The target is a HicB-like antitoxin of toxin-antitoxin system domain-containing protein from Cytophagales.

Target sequence: MHEMKSRNYKVHITKQEDGGYMANIPSLQHCFSFGETIEEAIEHVKEALEGVLMVMEEKGLPIPDDNDVIEASITISESSSKNRLSNLVSA

Starting nanobody, numbered sequentially along the chain: QVQLVESGGGLVQAEGSLRLSCLVSGDVSPIYLLGWYRQAPGKQREFVARISSTDRTRYADSVRGRFTISKDNSKKTLYLQMGSLQPEDTAVYYCRLTTQDDYWGQGTQVTVSS

Computed backbone of the complex, before any changes:
């Protein structure tokens, strides 16, 4: 029925101390999962996403998406990081 | 309101065994990692073992084959069975629950004497 509609969601991947990965979708509360590889974490969070969306549709809740979200990154090179860090740290 | 309380630490002789427990209380996500970490004096905290909500396990190389992680969902308890203990295993052992947030217990001391 809704195959022509698609929703885009941004996925954040965080490496875990145990060597695995967490994937989360910031635009949805409690939409996250874990995997042994990045690919597995993405696969698992997609399954979590599908479940979250199904529940939201059943409850008639508004469903956000990231279709209009643009992500960018900024790289800052530090030639004297110790001095900058000591000036920025409070407490 | 998640709380983690470790128990089962103590003094044990080398080659001995010890079982640690971690009681998890509060409302916990059905998706999680439960793990054990340890910190020896003068060293950084290090990963020991963890078990996922779907029972997948991972161990640090230094403990593989000697330690076994498990959980009992009905008792909301995480376990670490430690065998073939050596003085180098002496540390404070911490229970950790990872969801979107991180929760840590207070730690329990394990001391392995030669």

All structures and binding outcomes described here were computed, and none has been measured.

The first mutant combined L33A in CDR1 with Q100W in CDR3, and it ranked far lower than the starting design, which remained the template. Originally, L33 lay against the target's F34, while Q100 touched target F32 and hydrogen-bonded to the backbone of target H30. The mutant could not be placed reliably, so lost packing and an oversized tryptophan were only possible explanations.

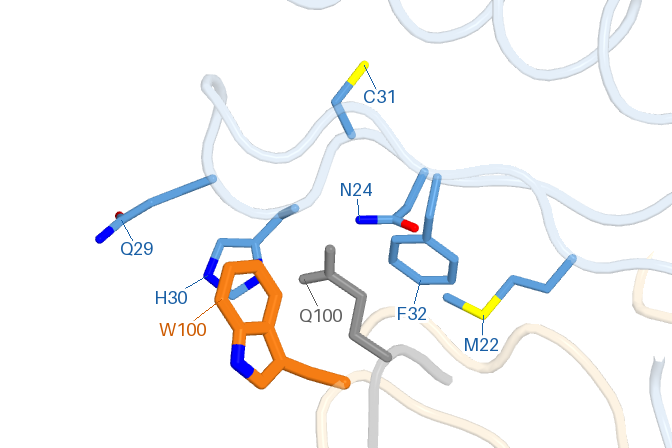
Q100W laid onto the template's pose near target H30 and F32, with the old side chain gray, the new one orange and target residues blue. Throughout, dashed lines are the polar contacts of just the one model drawn; some don't hold up in repeat predictions, and the text doesn't count them.

With L33M and the CDR2 swap R50T, predicted affinity was lower. Methionine preserved the contact with target F34. Threonine hydrogen-bonded to target D18 but could not replace arginine's salt bridges to D18 and E36, and the binder's R58 also lost its bridge to E36. Weaker charge pairing probably outweighed the polar contacts gained elsewhere.

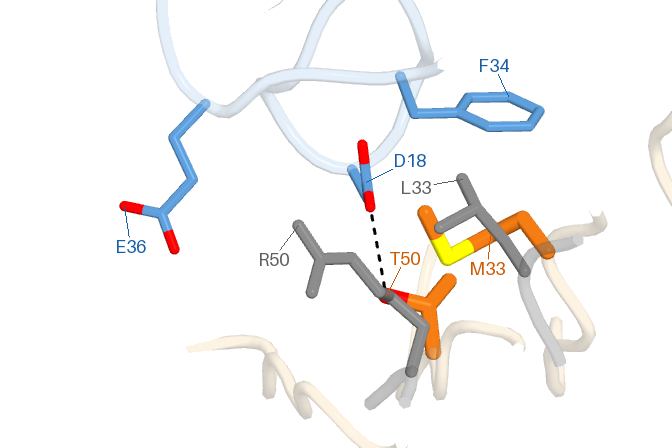
R50T and L33M beside target D18, F34 and E36.

Pairing L33M with T99L in CDR3 brought a large predicted loss. In the template, these positions rested on target F34 and F32, respectively. No dependable binding geometry emerged, so the contacts could not show which swap was responsible.

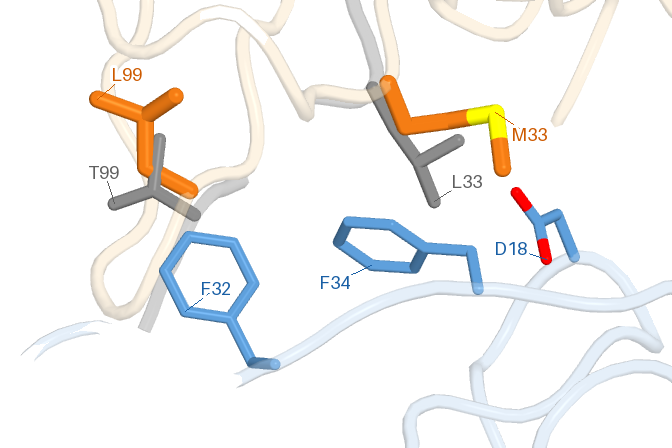
T99L and L33M with target D18, F32 and F34.

R58Y in CDR2 and T98F in CDR3 together reduced predicted binding. R58 had contacted the target's D18 and G19 and formed a salt bridge with its E36. The nanobody now adopted a different pose, with Y58 hydrogen-bonding to target H44 and the F34 backbone, while position 98 moved from target F34 to M22 and F32. Removing a charged anchor may have allowed this shift.

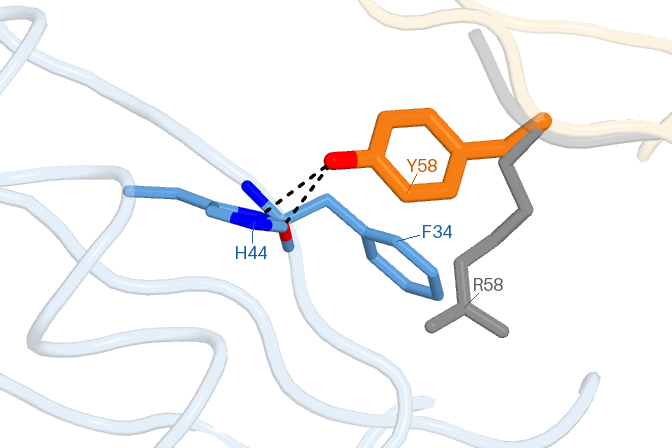
R58Y near target F34 and H44, with the old binder laid onto the new pose.

When R58Y was instead combined with S29T in CDR1, the mutant ranked far lower. S29 had only grazed target F32, whereas R58 had been well engaged. That made the arginine's removal the likelier cause, although the mutant gave no trustworthy pose to inspect.

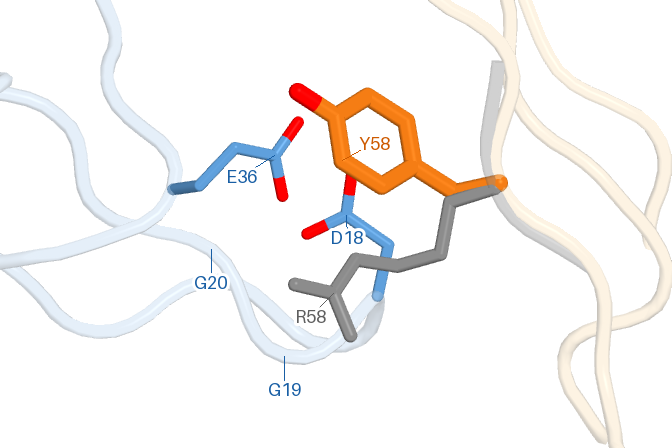
R58Y laid onto the template's pose beside target D18, G19 and E36.

The next mutant carried L33R and the CDR3 swap D102H, and its predicted affinity was higher. R33 kept leucine's contact with target F34 while adding salt bridges to target D18 and E36 and a hydrogen bond to the G19 backbone. Arginine plausibly suited this spot because its hydrocarbon stem can lie on a ring while its charged tip reaches nearby acids. The binder's R45 also gained a salt bridge to target E17. Position 102 made no consistent contact before or after. Both swaps entered the template.

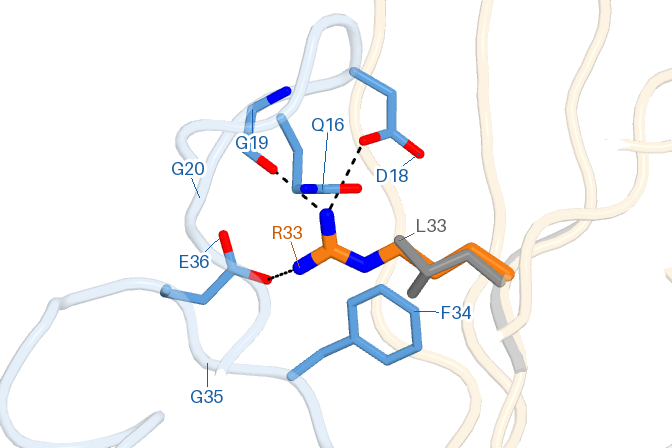
L33R among target D18, G19, F34 and E36.

The modelled interface deteriorated sharply with R96Y and T99V, both in CDR3. Valine still touched target F32, as threonine had. Tyrosine, however, exchanged R96's salt bridge to target E17 for packing and a hydrogen bond with neighbouring D18. The result suggested that a neutral contact was a poor substitute for the charge pair.

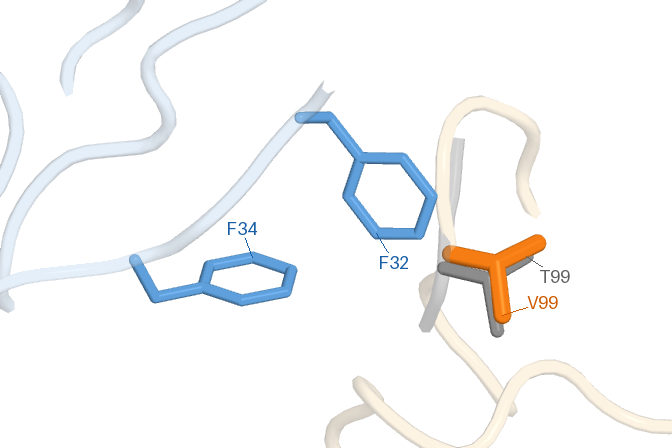
T99V beside target F32 and F34.

R33H with the CDR2 swap R56L left predicted binding essentially unchanged. Histidine retained contact with target F34 and hydrogen-bonded to D18, without arginine's salt bridges. L56 still lay against target E36 but gave up the bridge to E40. New hydrogen bonds from the binder's R50 and Q100 may have compensated, or those bridges may have contributed little. The template kept both arginines.

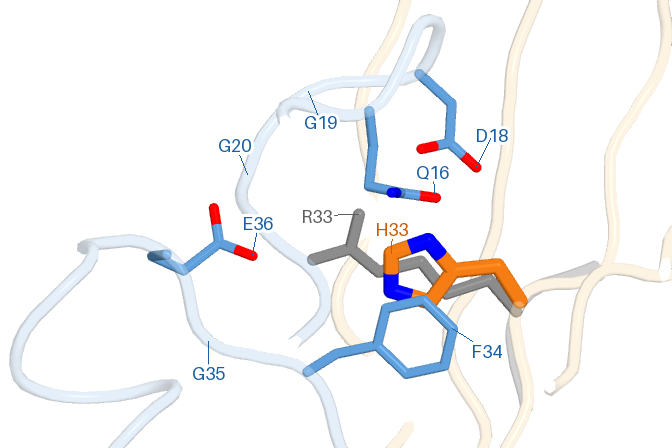
R33H with target D18, G19, F34 and E36.

A mutant bearing I31A in CDR1 and T54Y in CDR2 produced a predicted gain. T54 had made no lasting contact, but tyrosine reached the target's helix to lie against H44 and also hydrogen-bonded to target S33. The smaller A31 kept contact with target F32 and S33 while losing F34. The tyrosine's added reach probably outweighed this and the loss of some contacts with target E17 and H30, though neither swap was tested alone. This mutant became the template.

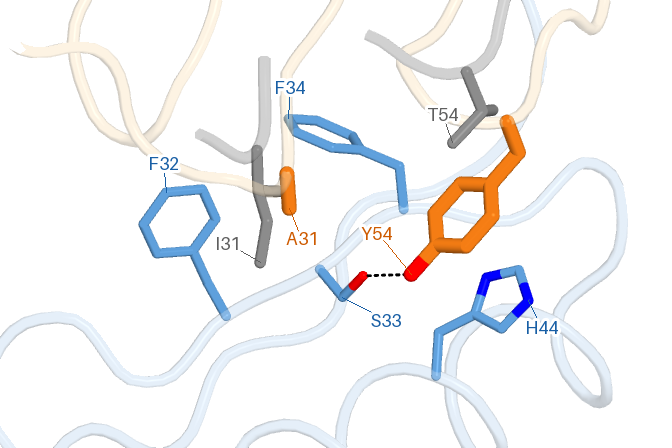
I31A and T54Y near target F32, S33, F34 and H44.

Y54Q together with R96N ranked lower. Glutamine lost the hydrogen bond to target S33 and only brushed H44, consistent with a need for tyrosine's length and flat ring. R96 had been only marginally in touch with target E17 in this template, and asparagine found no steady partner, so the missing charge could also have mattered.

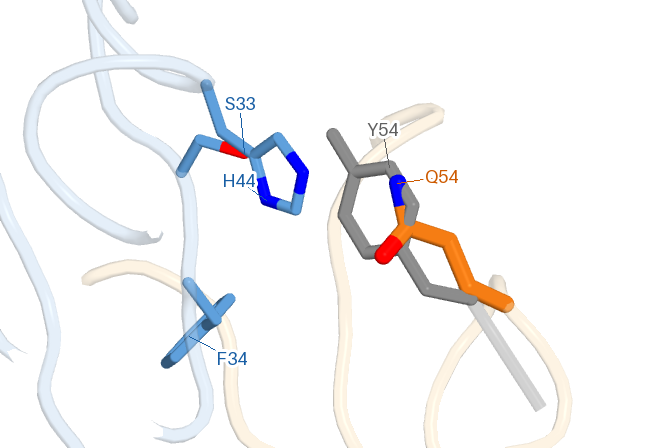
Y54Q beside target S33, F34 and H44.

Predicted affinity was much lower after R96G and Q100Y. Y100 spread beyond glutamine's contact with target F32 to reach M22 and N24, while G96 lost what little contact arginine had with target E17. These contacts did not explain so large a drop. Glycine may have loosened the base of CDR3, besides removing a positive charge.

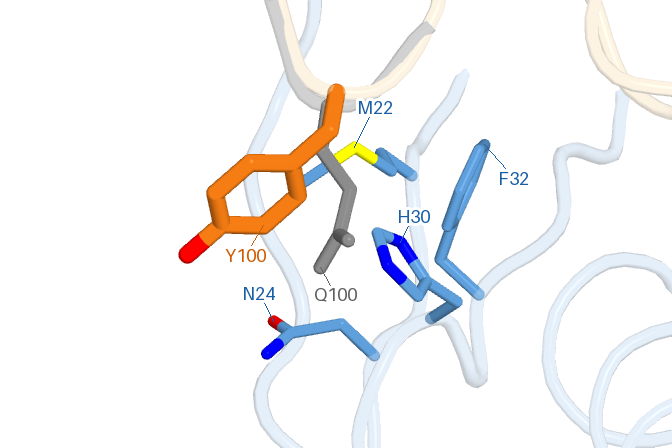
Q100Y with target M22, N24, H30 and F32.

Next came A31Y and R33L, and the modelled interface improved. Y31 maintained alanine's contacts with target F32 and S33 and extended to A48 in the helix. Leucine, the original residue at 33, sat against target Q16 and F34, giving up arginine's salt bridges. The binder's R50 also lost its bridge to target D18. Better packing between the target's strand and helix apparently more than covered any cost of losing these charge pairs. Both swaps were carried into the template.

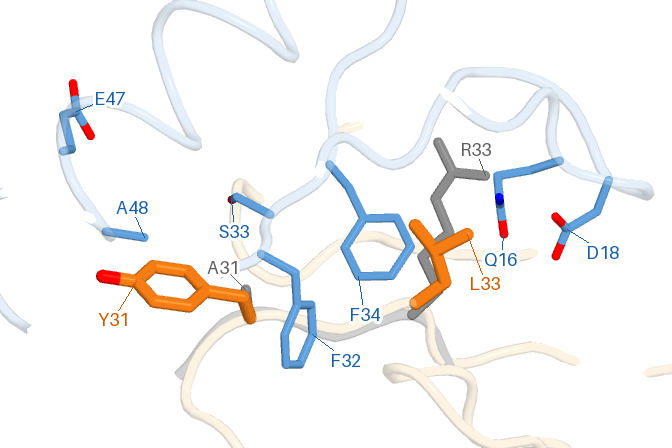
R33L and A31Y among target Q16, F32, S33, F34 and A48.

R50Y combined with T98S greatly reduced predicted binding. R50 had hydrogen-bonded to the backbone of target D18 and G19 and formed a salt bridge with E36, whereas tyrosine offered only a hydrogen bond to E36. Serine, lacking threonine's methyl group, scarcely reached target F34. The bridge from binder R96 to target E17, present in this template, also disappeared. Both polar anchoring and packing seemed to have suffered.

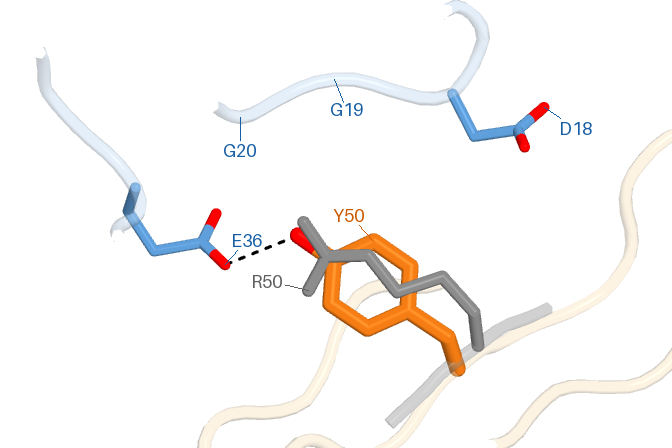
R50Y beside target D18, G19 and E36.

The mutant with R50K and R96H ranked far below the template. Lysine kept the positive charge, pairing with target D18 and hydrogen-bonding to the G19 backbone, but it no longer bridged to E36. Its single amino group probably could not span the partners held by arginine's broad tip. H96 also lost the salt bridge to target E17, so the drop could not be assigned to lysine alone.

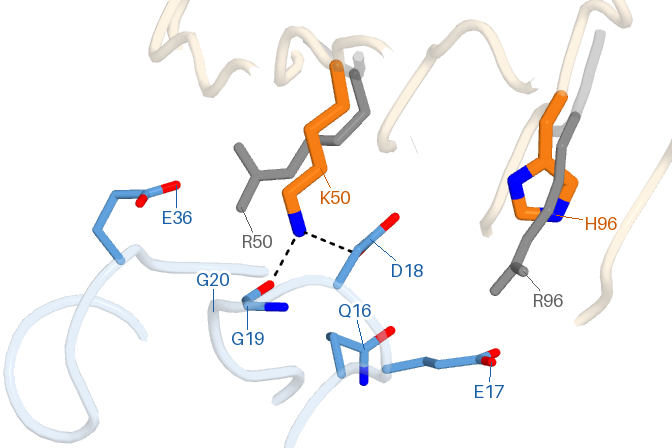
R50K and R96H near target E17, D18, G19 and E36.

For S29P with R96G, the result was a predicted loss. Proline touched target F32 just as serine did in the template, but glycine removed the bridge to target E17. The binder's framework residue Y37 gained contacts with target D18, while R50 stopped packing there. The lost charge at 96 was again a plausible cause, although proline may also have constrained CDR1.

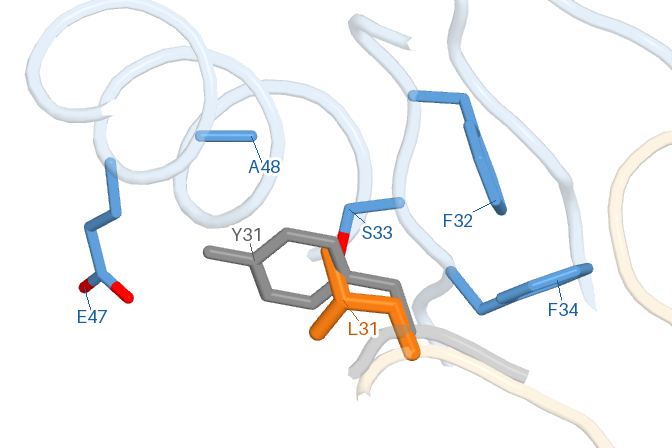
S29P next to target F32.

Introducing R50D and T99F made the modelled interface deteriorate severely. The pose was too uncertain to assign new contacts. Aspartate would put a negative charge where arginine had faced target D18 and E36, making repulsion likely, and phenylalanine may have been too bulky for threonine's place against target F32.

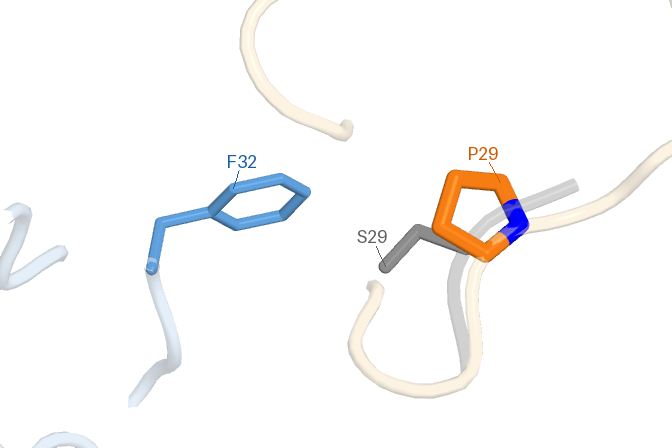
R50D laid onto the template's pose near target D18, G19 and E36.

Y31W and T98Q lowered predicted affinity. Tryptophan kept contact with target S33 and A48 and reached farther along the helix to V52, but it left F32. Q98 stayed on target F34 and added a hydrogen bond to Q16. Among other shifts, the binder's Y54 switched its hydrogen bond from target S33 to E47, and L33 lost target Q16. The larger side chains seemed to have won new contacts at the expense of the existing fit.

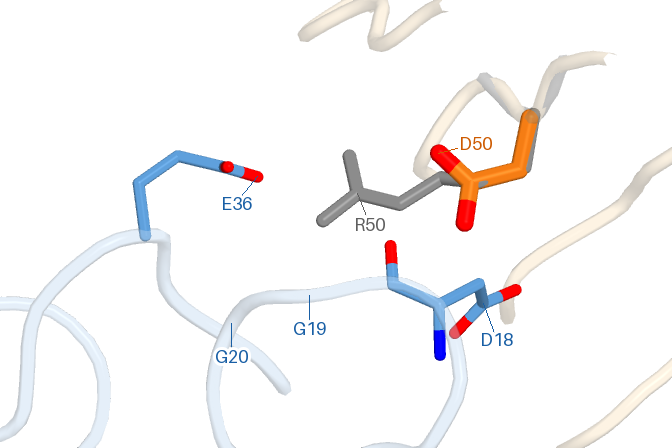
Y31W and T98Q with target Q16, F32, S33, F34, A48 and V52.

A large predicted loss followed Y31L and R58L. Leucine at 31 still touched target F32 and S33 but fell short of A48, and the binder's S29 lost its contact with F32. L58 only skimmed the target's D18 and G19 and could not reproduce arginine's salt bridge to E36. Either shortening could have been costly.

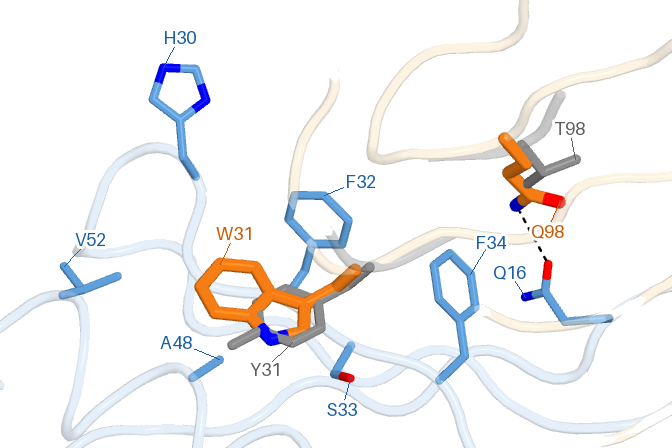
Y31L beside target F32, S33 and A48.

With Y32E in CDR1 and R56Y, predicted binding was much reduced. Y32 had made only glancing contact with target F34, while R56 had rested on target E36 and paired with E40. No reliable pose was found. Since R56 had been replaced earlier without a net penalty, its salt bridge alone seemed an insufficient explanation. Adding negative charge near an acidic surface, disturbing CDR1 or fitting a ring at 56 may have contributed.

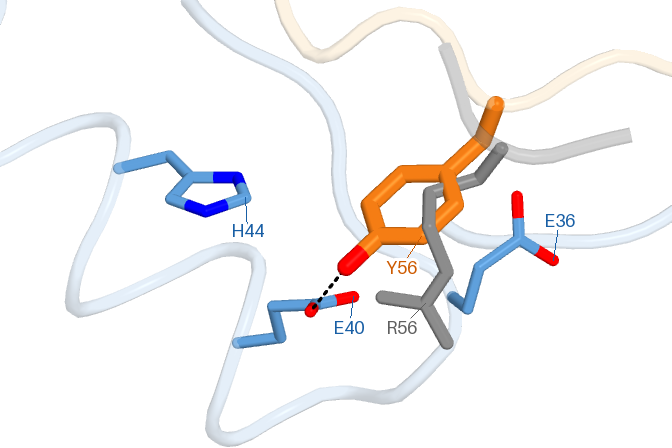
R56Y near target E36, E40 and H44.

The best design was therefore the template established by A31Y and R33L, which ranked far higher than the start and had a confidently predicted interface. Its net swaps were I31Y, T54Y and D102H, position 33 having returned to leucine.

Final sequence: QVQLVESGGGLVQAEGSLRLSCLVSGDVSPYYLLGWYRQAPGKQREFVARISSYDRTRYADSVRGRFTISKDNSKKTLYLQMGSLQPEDTAVYYCRLTTQDHYWGQGTQVTVSS

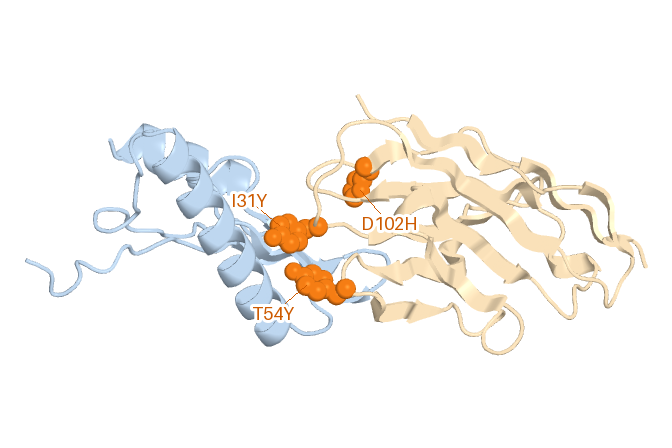
The whole final complex, with the target pale blue, the binder pale orange and the side chains that differ from the start as orange spheres.

Overall, the predictions favored a binder that met the target's acidic loops with positive charge and covered its strand at F32, S33 and F34. On the charged side, they favored arginine at binder positions 50 and 58, facing target E36 and the loop at D18 and G19, and at 96, facing target E17. Every mutant that replaced one of these ranked lower, though always alongside a second swap. Salt bridges from binder positions 33 and 56 appeared more dispensable.

For packing, the predictions favored tyrosines at binder positions 31 and 54, each linking the target's strand to its helix. Position 33 suited a side chain long enough to cover target F34, such as leucine, and no mutant altering the binder's T98, T99 or Q100 bettered their fit against the two target phenylalanines. The changes to avoid, judging from these paired swaps, were new acidic residues at binder positions 32 or 50, loss of the three anchoring arginines, and extra bulk at 98 through 100.